# Reading the interface of a minibinder for a PqqD family protein

The starting design is a largely helical, 92-residue minibinder modelled against a PqqD family protein from Xanthomonadaceae.

Target sequence: MTVTTQSVTLASKVVASDDVLMQAVGDEVVLLDLASERYFGLDPVGTRIWELLPEREDLAAIHLALCDEFAAEPSRIEQDLLSLVQTLSEAGLVKVA

Starting design: VLRERFGERNGYGGGLYEFAPEAEREVFRIIYEMFKRLLRESEKLSERRKARLRRLADAALRLVDAARTPEEKERARRRIIRLLKAIKRALR

Predicted complex (target, then binder):
Amino acid sequence: MTVTTQSVTLASKVVASDDVLMQAVGDEVVLLDLASERYFGLDPVGTRIWELLPEREDLAAIHLALCDEFAAEPSRIEQDLLSLVQTLSEAGLVKVA
Amino acid sequence: VLRERFGERNGYGGGLYEFAPEAEREVFRIIYEMFKRLLRESEKLSERRKARLRRLADAALRLVDAARTPEEKERARRRIIRLLKAIKRALR
Repeated sequence: MTVTTQSVTLASKVVASDDVLMQAVGDEVVLLDLASERYFGLDPVGTRIWELLPEREDLAAIHLALCDEFAAEPSRIEQDLLSLVQTLSEAGLVKVA
Repeated sequence: VLRERFGERNGYGGGLYEFAPEAEREVFRIIYEMFKRLLRESEKLSERRKARLRRLADAALRLVDAARTPEEKERARRRIIRLLKAIKRALR
């Protein structure tokens, strides 16, 4: 097994993939990826992360915003943020730079 | 919330989930709302073209409502997605 590490870190810059459509439903969203014809849900925290992607320069800025909005430990917020971005990248929903 | 009503576990950490097959009609209603919003917001399409596309999408949604088998439901799902692709291309 060859491990090619594209590390998702707080320095990473993340944008939505080109053909992903979004529709808000309450405090969650439905994502439709037209390229793969797959669709997904994001829970409320994932939705907030998705909304912040175009508004902040990198994941460090997003992490700071999330710490302001949620009462969880900053290290747990970081872990969840990086994990979700990794998951979104693996699903083809975001591009990581 | 959607995850509690319609979600399936996909083996990934929290935040992102896939929908159960039982949720198919509700998901297609959500996709249909995406479609209506994109058409409403388009300035590149004539009202005649918007009306035609809207009628085609309504017919696709009726296929979802009438579908009795998983195969029929999948066919209707793919038609709605293809309409969304056509509209997104037209809006570029």

Every structure and binding outcome described here is a computer prediction, with nothing measured.

A binder loop, G15 to F19, follows a target strand, making backbone hydrogen bonds to target G41 and D43, while binder L16 rests among target F40, L42, T87, L88 and L93. The binder's second helix crosses the target's strands from L21 to Y39. Its fourth helix meets target L32, L34 and E37, and its N-terminus reaches target E28.

Each variant is made from, and compared with, the best design so far, called the parent. Changes are always in the binder.

## 1. Y17L

In the Y17L variant, predicted recognition of the target is poorer than in the parent. The loop tyrosine lies against target G41 and L42 and hydrogen-bonds to target E28. Leucine keeps only the backbone bond to G41, suggesting that a flat ring covers this strand better than a branched side chain. Y17 stays.

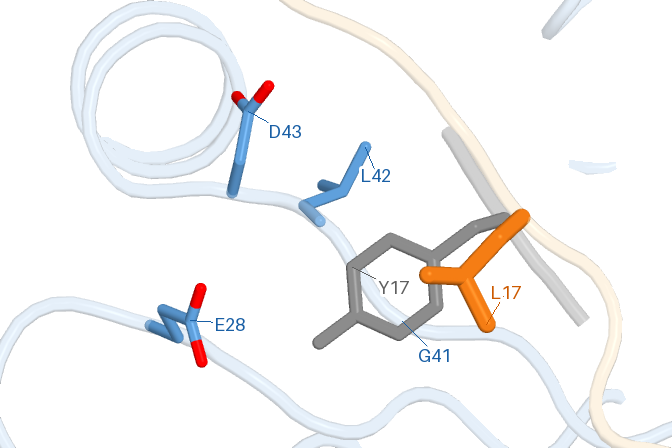
Y17L beside target E28, G41, L42 and D43, with the old side chain gray, the new one orange and target residues blue. Only one of the repeated predictions is pictured each time, with dashes for its possible hydrogen bonds; the description keeps to bonds found in a majority of the models.

## 2. L2I and K85R

L2I with K85R leaves predicted binding about as good as before. In the first helix, isoleucine gives up leucine's contacts with target V25 and E28. In the fourth, arginine keeps the salt bridge to target E37 but leaves target L34. These losses appear affordable, but neither change is kept.

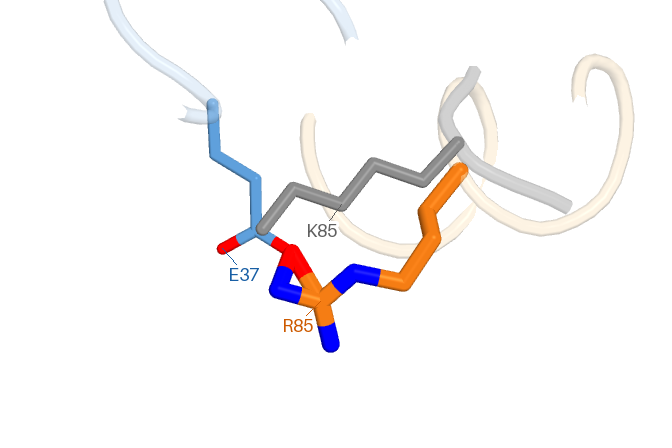
K85R beside target E37, with the old binder laid onto the new pose.

## 3. I30V

Checked in silico, I30V looks like a wash. Valine is one carbon smaller, yet from the second helix it reaches the same target residues, Q23, V25 and V30. The extra carbon seems to add little, and the parent stands.

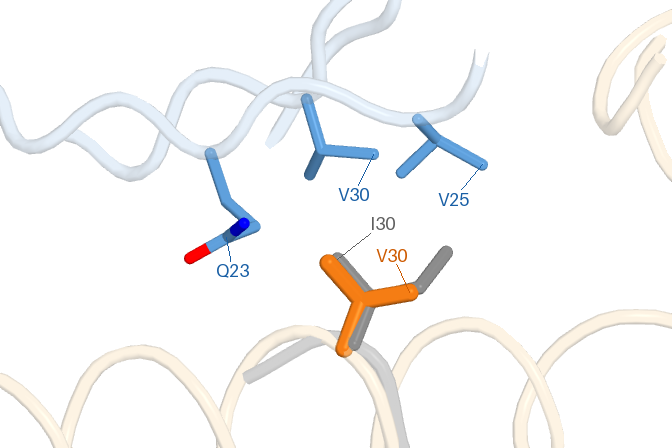
I30V with target Q23, V25 and V30.

## 4. F28L

In the F28L variant, modelled recognition improves over the parent. The second-helix phenylalanine has no lasting target contact, and leucine only grazes target Y39. However, binder E24, a helical turn away, gains a hydrogen bond to that tyrosine. The benefit may be indirect, with a smaller side chain letting the helix settle differently. F28L is carried forward.

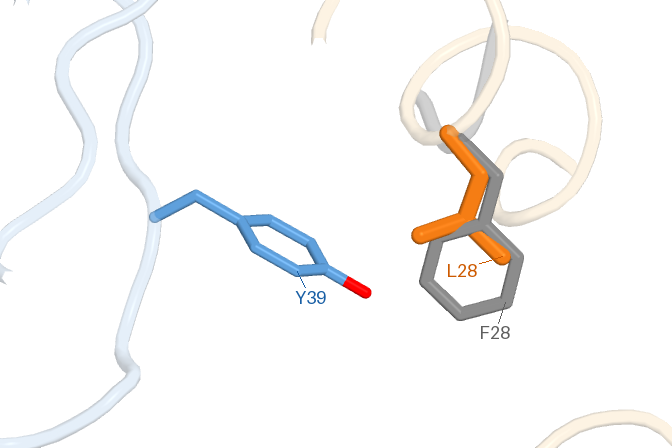
F28L near target Y39.

## 5. K88R

K88R leaves an equally good predicted binder. At this fourth-helix position, either basic side chain bonds to the backbone of target D18, pairs with target D19 and touches target L34. Arginine also reaches target L21, while binder L38 loses touch with it. K88 stays.

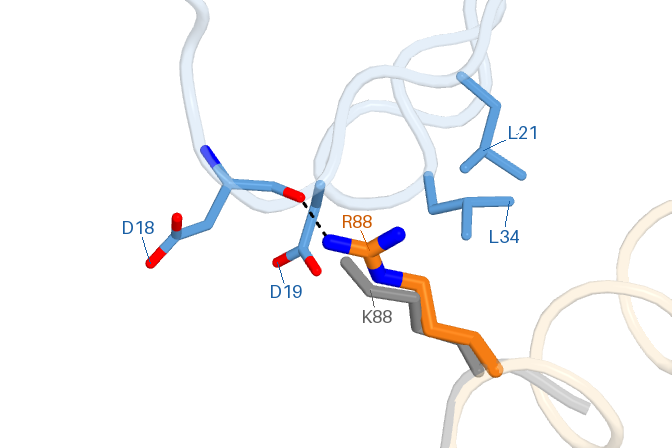
K88R with target D18, D19, L21 and L34.

## 6. V1S and E8R

Checked in silico, V1S with E8R looks like an upgrade. The contacts do not explain it: the N-terminal residue trades a backbone hydrogen bond to target E28 for a glancing touch, and binder position 8 has no stable target contact before or after. Neither change can be credited alone, and both enter the parent.

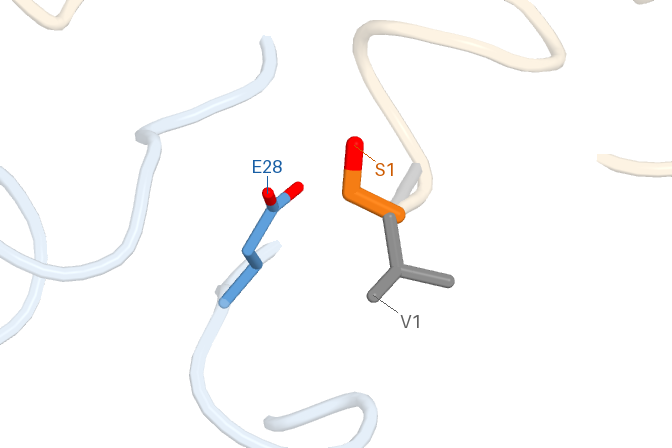
V1S near target E28.

## 7. V27Y and I81Y

With V27Y and I81Y, predicted recognition is far poorer than in the parent. Binder Y27, in the second helix, still meets target Y39. Binder Y81, in the fourth, keeps target E37 and adds target L32, L34 and a hydrogen bond to Y39. Meanwhile, binder E24 loses its bond to target Y39, and binder R3 its salt bridge to target D43. Two large rings may crowd this area despite the added contacts, though either could be responsible. Both are dropped.

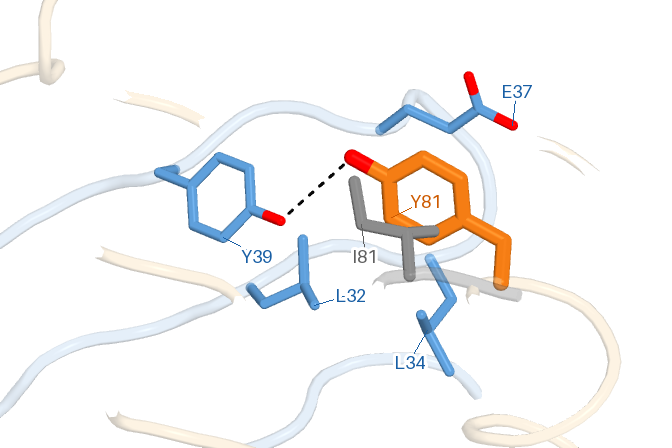
I81Y with target L32, L34, E37 and Y39.

## 8. M34L

M34L leaves expected binding about level. From the second helix, methionine stretches across target L21, M22, Q23 and L32, whereas leucine touches only L21 and Q23. A similarly sized aliphatic side chain seems adequate even with a smaller footprint. The parent keeps M34.

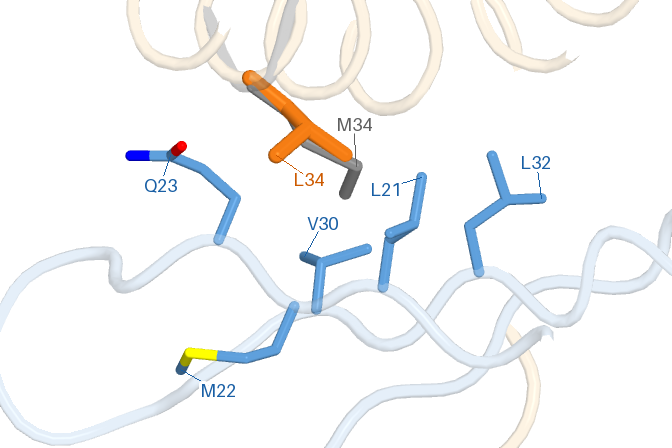
M34L with target L21, M22, Q23, V30 and L32.

## 9. L84A

Checked in silico, L84A looks like a step up. The fourth-helix leucine rests on target L21, while alanine only skims target L21, L32 and L34. Other contacts disappear too, including the salt bridge from binder K88 to target D19, so the contacts offer no clear explanation. Alanine favors helices and might also ease a tight fit. L84A is carried forward.

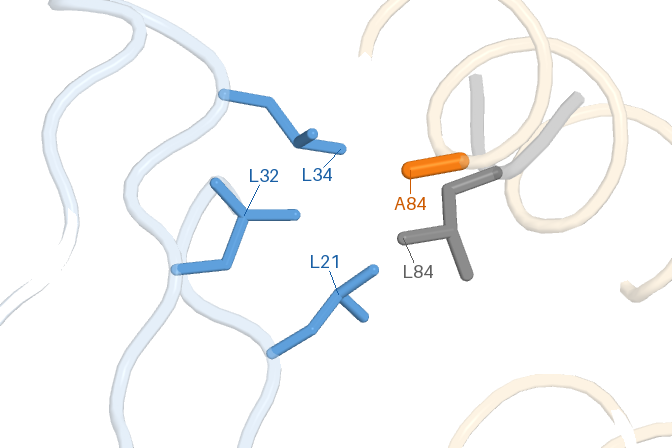
L84A near target L21, L32 and L34.

## 10. K85Y

In the K85Y variant, computed recognition roughly equals the parent's. Tyrosine replaces the salt bridge to target E37 with a hydrogen bond, stays against target L34 and bonds to its backbone. A positive charge appears optional at this fourth-helix site. The parent is unchanged.

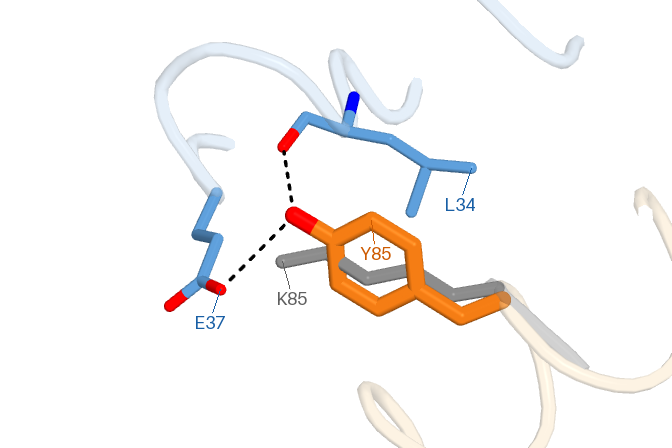
K85Y with target L34 and E37.

## 11. L16V

L16V leaves a binder of much the same predicted strength. The shorter loop side chain keeps target F40, L42, T87 and L88, and exchanges target L93 for target L84. This mostly hydrophobic patch between strand and helix seems to accept either branched residue. L16 stays.

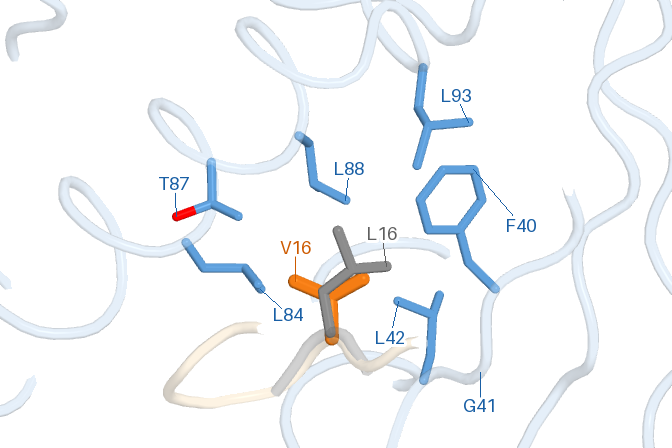
L16V among target F40, L42, L84, T87, L88 and L93.

## 12. Y17W

Checked in silico, Y17W looks like an even trade. Tryptophan loses the hydrogen bond to target E28 but keeps the backbone bond to target G41 and the packing against G41 and L42. Leucine loses that packing and fares worse, which supports a role for the aromatic surface. The parent retains Y17.

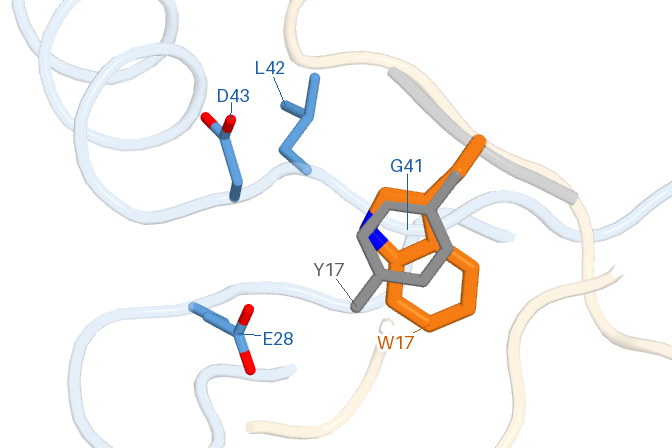
Y17W with target E28, G41, L42 and D43.

## 13. V27F and R77A

With V27F and R77A, modelled recognition falls far below the parent's. Binder F27 still touches target Y39. In the fourth helix, alanine gives up arginine's bond to the backbone of target E37 and bonds through its own backbone to target Y39. Binder E24 loses its hydrogen bond to that tyrosine, and binder I30 loses target Q23 and V30.

As in variant 7, a ring at binder position 27 accompanies disturbed second-helix contacts. Bulk there is a plausible cause, but neither variant isolates it. Both changes are discarded.

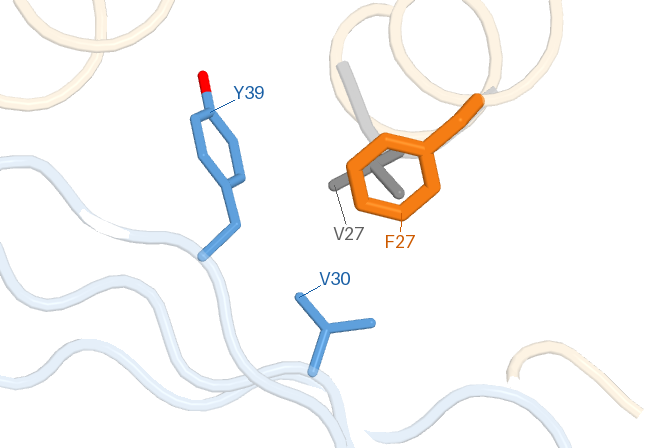
V27F with target V30 and Y39.

## 14. R3K

R3K leaves predicted affinity about where it is. The first-helix arginine makes a backbone hydrogen bond to target E28 and a salt bridge to target D43. Lysine has the same charge but holds no consistent contact, so those interactions may contribute little. R3 stays.

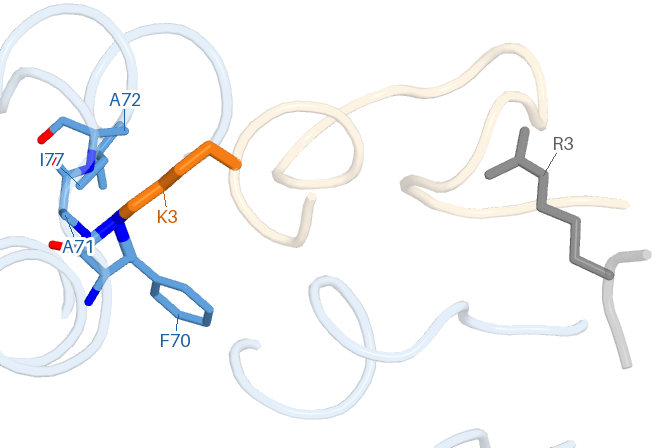
R3K with target F70, A71, A72 and I77, with the old binder laid onto the new pose.

## 15. Y17F and I81L

Checked in silico, Y17F with I81L looks like a wash. Lacking the hydroxyl, phenylalanine cannot bond to target E28, but it still covers target G41 and L42 and also touches target D43. Binder L81 meets target L32 and E37, just as isoleucine does. The result again fits the ring mattering more than the hydroxyl. Neither change is kept.

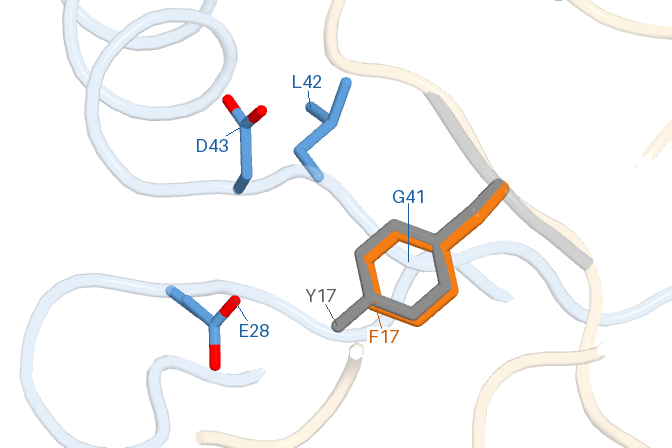
Y17F with target E28, G41, L42 and D43.

## 16. M34Y and K85R

In the variant with M34Y and K85R, predicted recognition is much poorer than in the parent. Binder Y34 keeps target L21 and Q23 but loses M22 and L32, and nearby binder R37 loses its bond to the backbone of target M22. Binder R85 preserves the salt bridge to target E37.

Tyrosine is the likelier culprit, though untested alone, since K85R is tolerated in variant 2. M34L sheds the same packing without penalty, so the ring's bulk may be the problem. The parent stands.

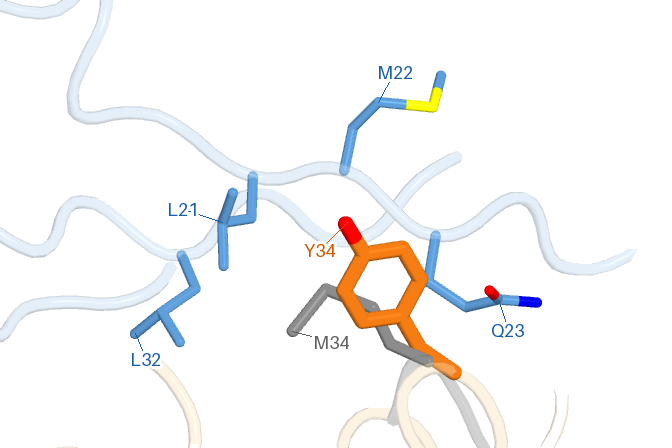
M34Y with target L21, M22, Q23 and L32.

## 17. I30V

I30V, now made in the current parent, leaves an equally good binder by prediction. Valine again holds target Q23, V25 and V30, and a salt bridge appears between binder R92 and target D18 without evident benefit. I30 stays.

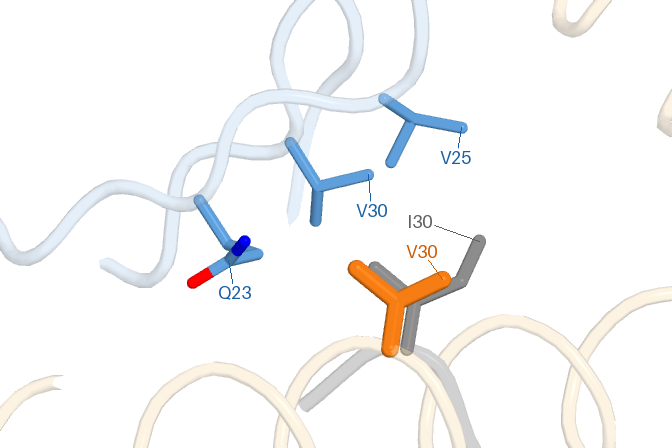
I30V against target Q23, V25 and V30.

## 18. E24W

Checked in silico, E24W looks neutral. The second-helix glutamate touches and hydrogen-bonds to target Y39, while tryptophan finds no lasting partner on the target. That bond therefore seems dispensable, and is unlikely by itself to explain the gain in variant 4 or the losses in variants 7 and 13. The parent keeps E24.

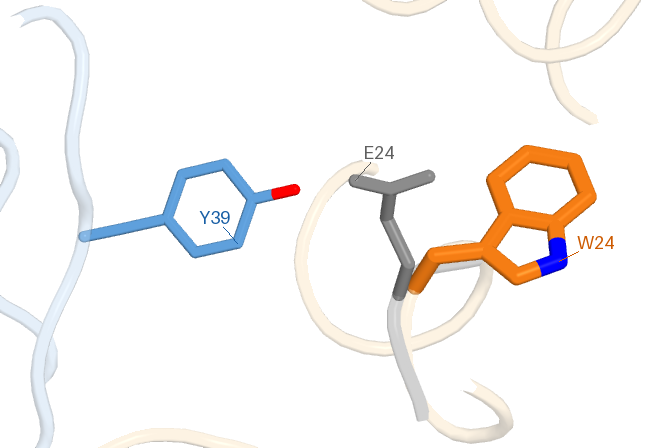
E24W near target Y39.

## 19. G13Y and K85F

With G13Y and K85F, computed recognition is about equal to the parent's. The loop glycine only brushes target T87, and tyrosine establishes no firm contact. Binder F85 stays against target L34 but loses target E37, again suggesting that this salt bridge is optional. Neither change is carried forward.

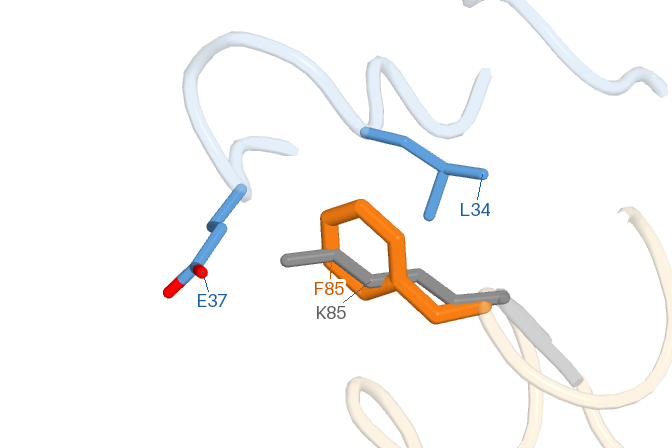
K85F with target L34 and E37.

## The final design and what the target wants

The best design overall is variant 9, which carries V1S, E8R, F28L and L84A. It is predicted to bind far better than the start, and its interface is modelled with confidence.

Final design: SLRERFGRRNGYGGGLYEFAPEAEREVLRIIYEMFKRLLRESEKLSERRKARLRRLADAALRLVDAARTPEEKERARRRIIRLAKAIKRALR

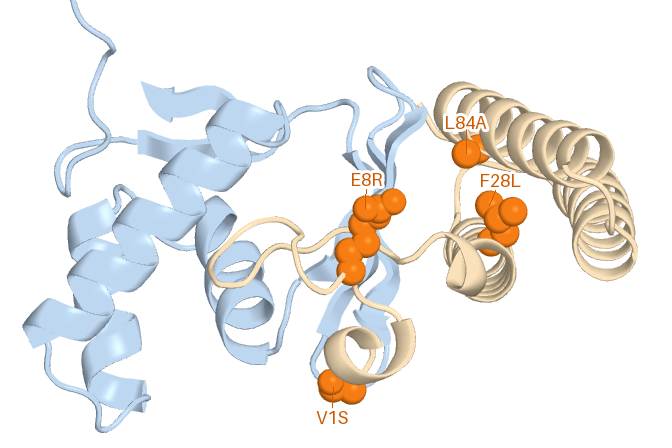
The whole final complex, with the target pale blue, the binder pale orange and side chains that differ from the start as orange spheres.

The predictions favor a binder loop that bonds backbone to backbone with target G41 and D43. In that loop, position 16 suits leucine or valine against the patch around target F40 and L88. Position 17 suits an aromatic ring over target G41 and L42, and leucine there fares worse.

Across the target's strands, the favored binder side chains are modest in size and nonaromatic: valine at 27 against target Y39, isoleucine or valine at 30, methionine or leucine at 34, and isoleucine or leucine at 81. Smaller residues are preferred at binder positions 28 (leucine) and 84 (alanine). Binder S1 and R8 are favored as a pair for unclear reasons, while positions 3, 24, 85 and 88 tolerate substitution without gaining from it.

The predictions chiefly argue against removing the ring at binder position 17 or adding rings where the helices meet the target's strands, at binder positions 27, 34 and possibly 81, although the evidence against adding them comes entirely from paired changes.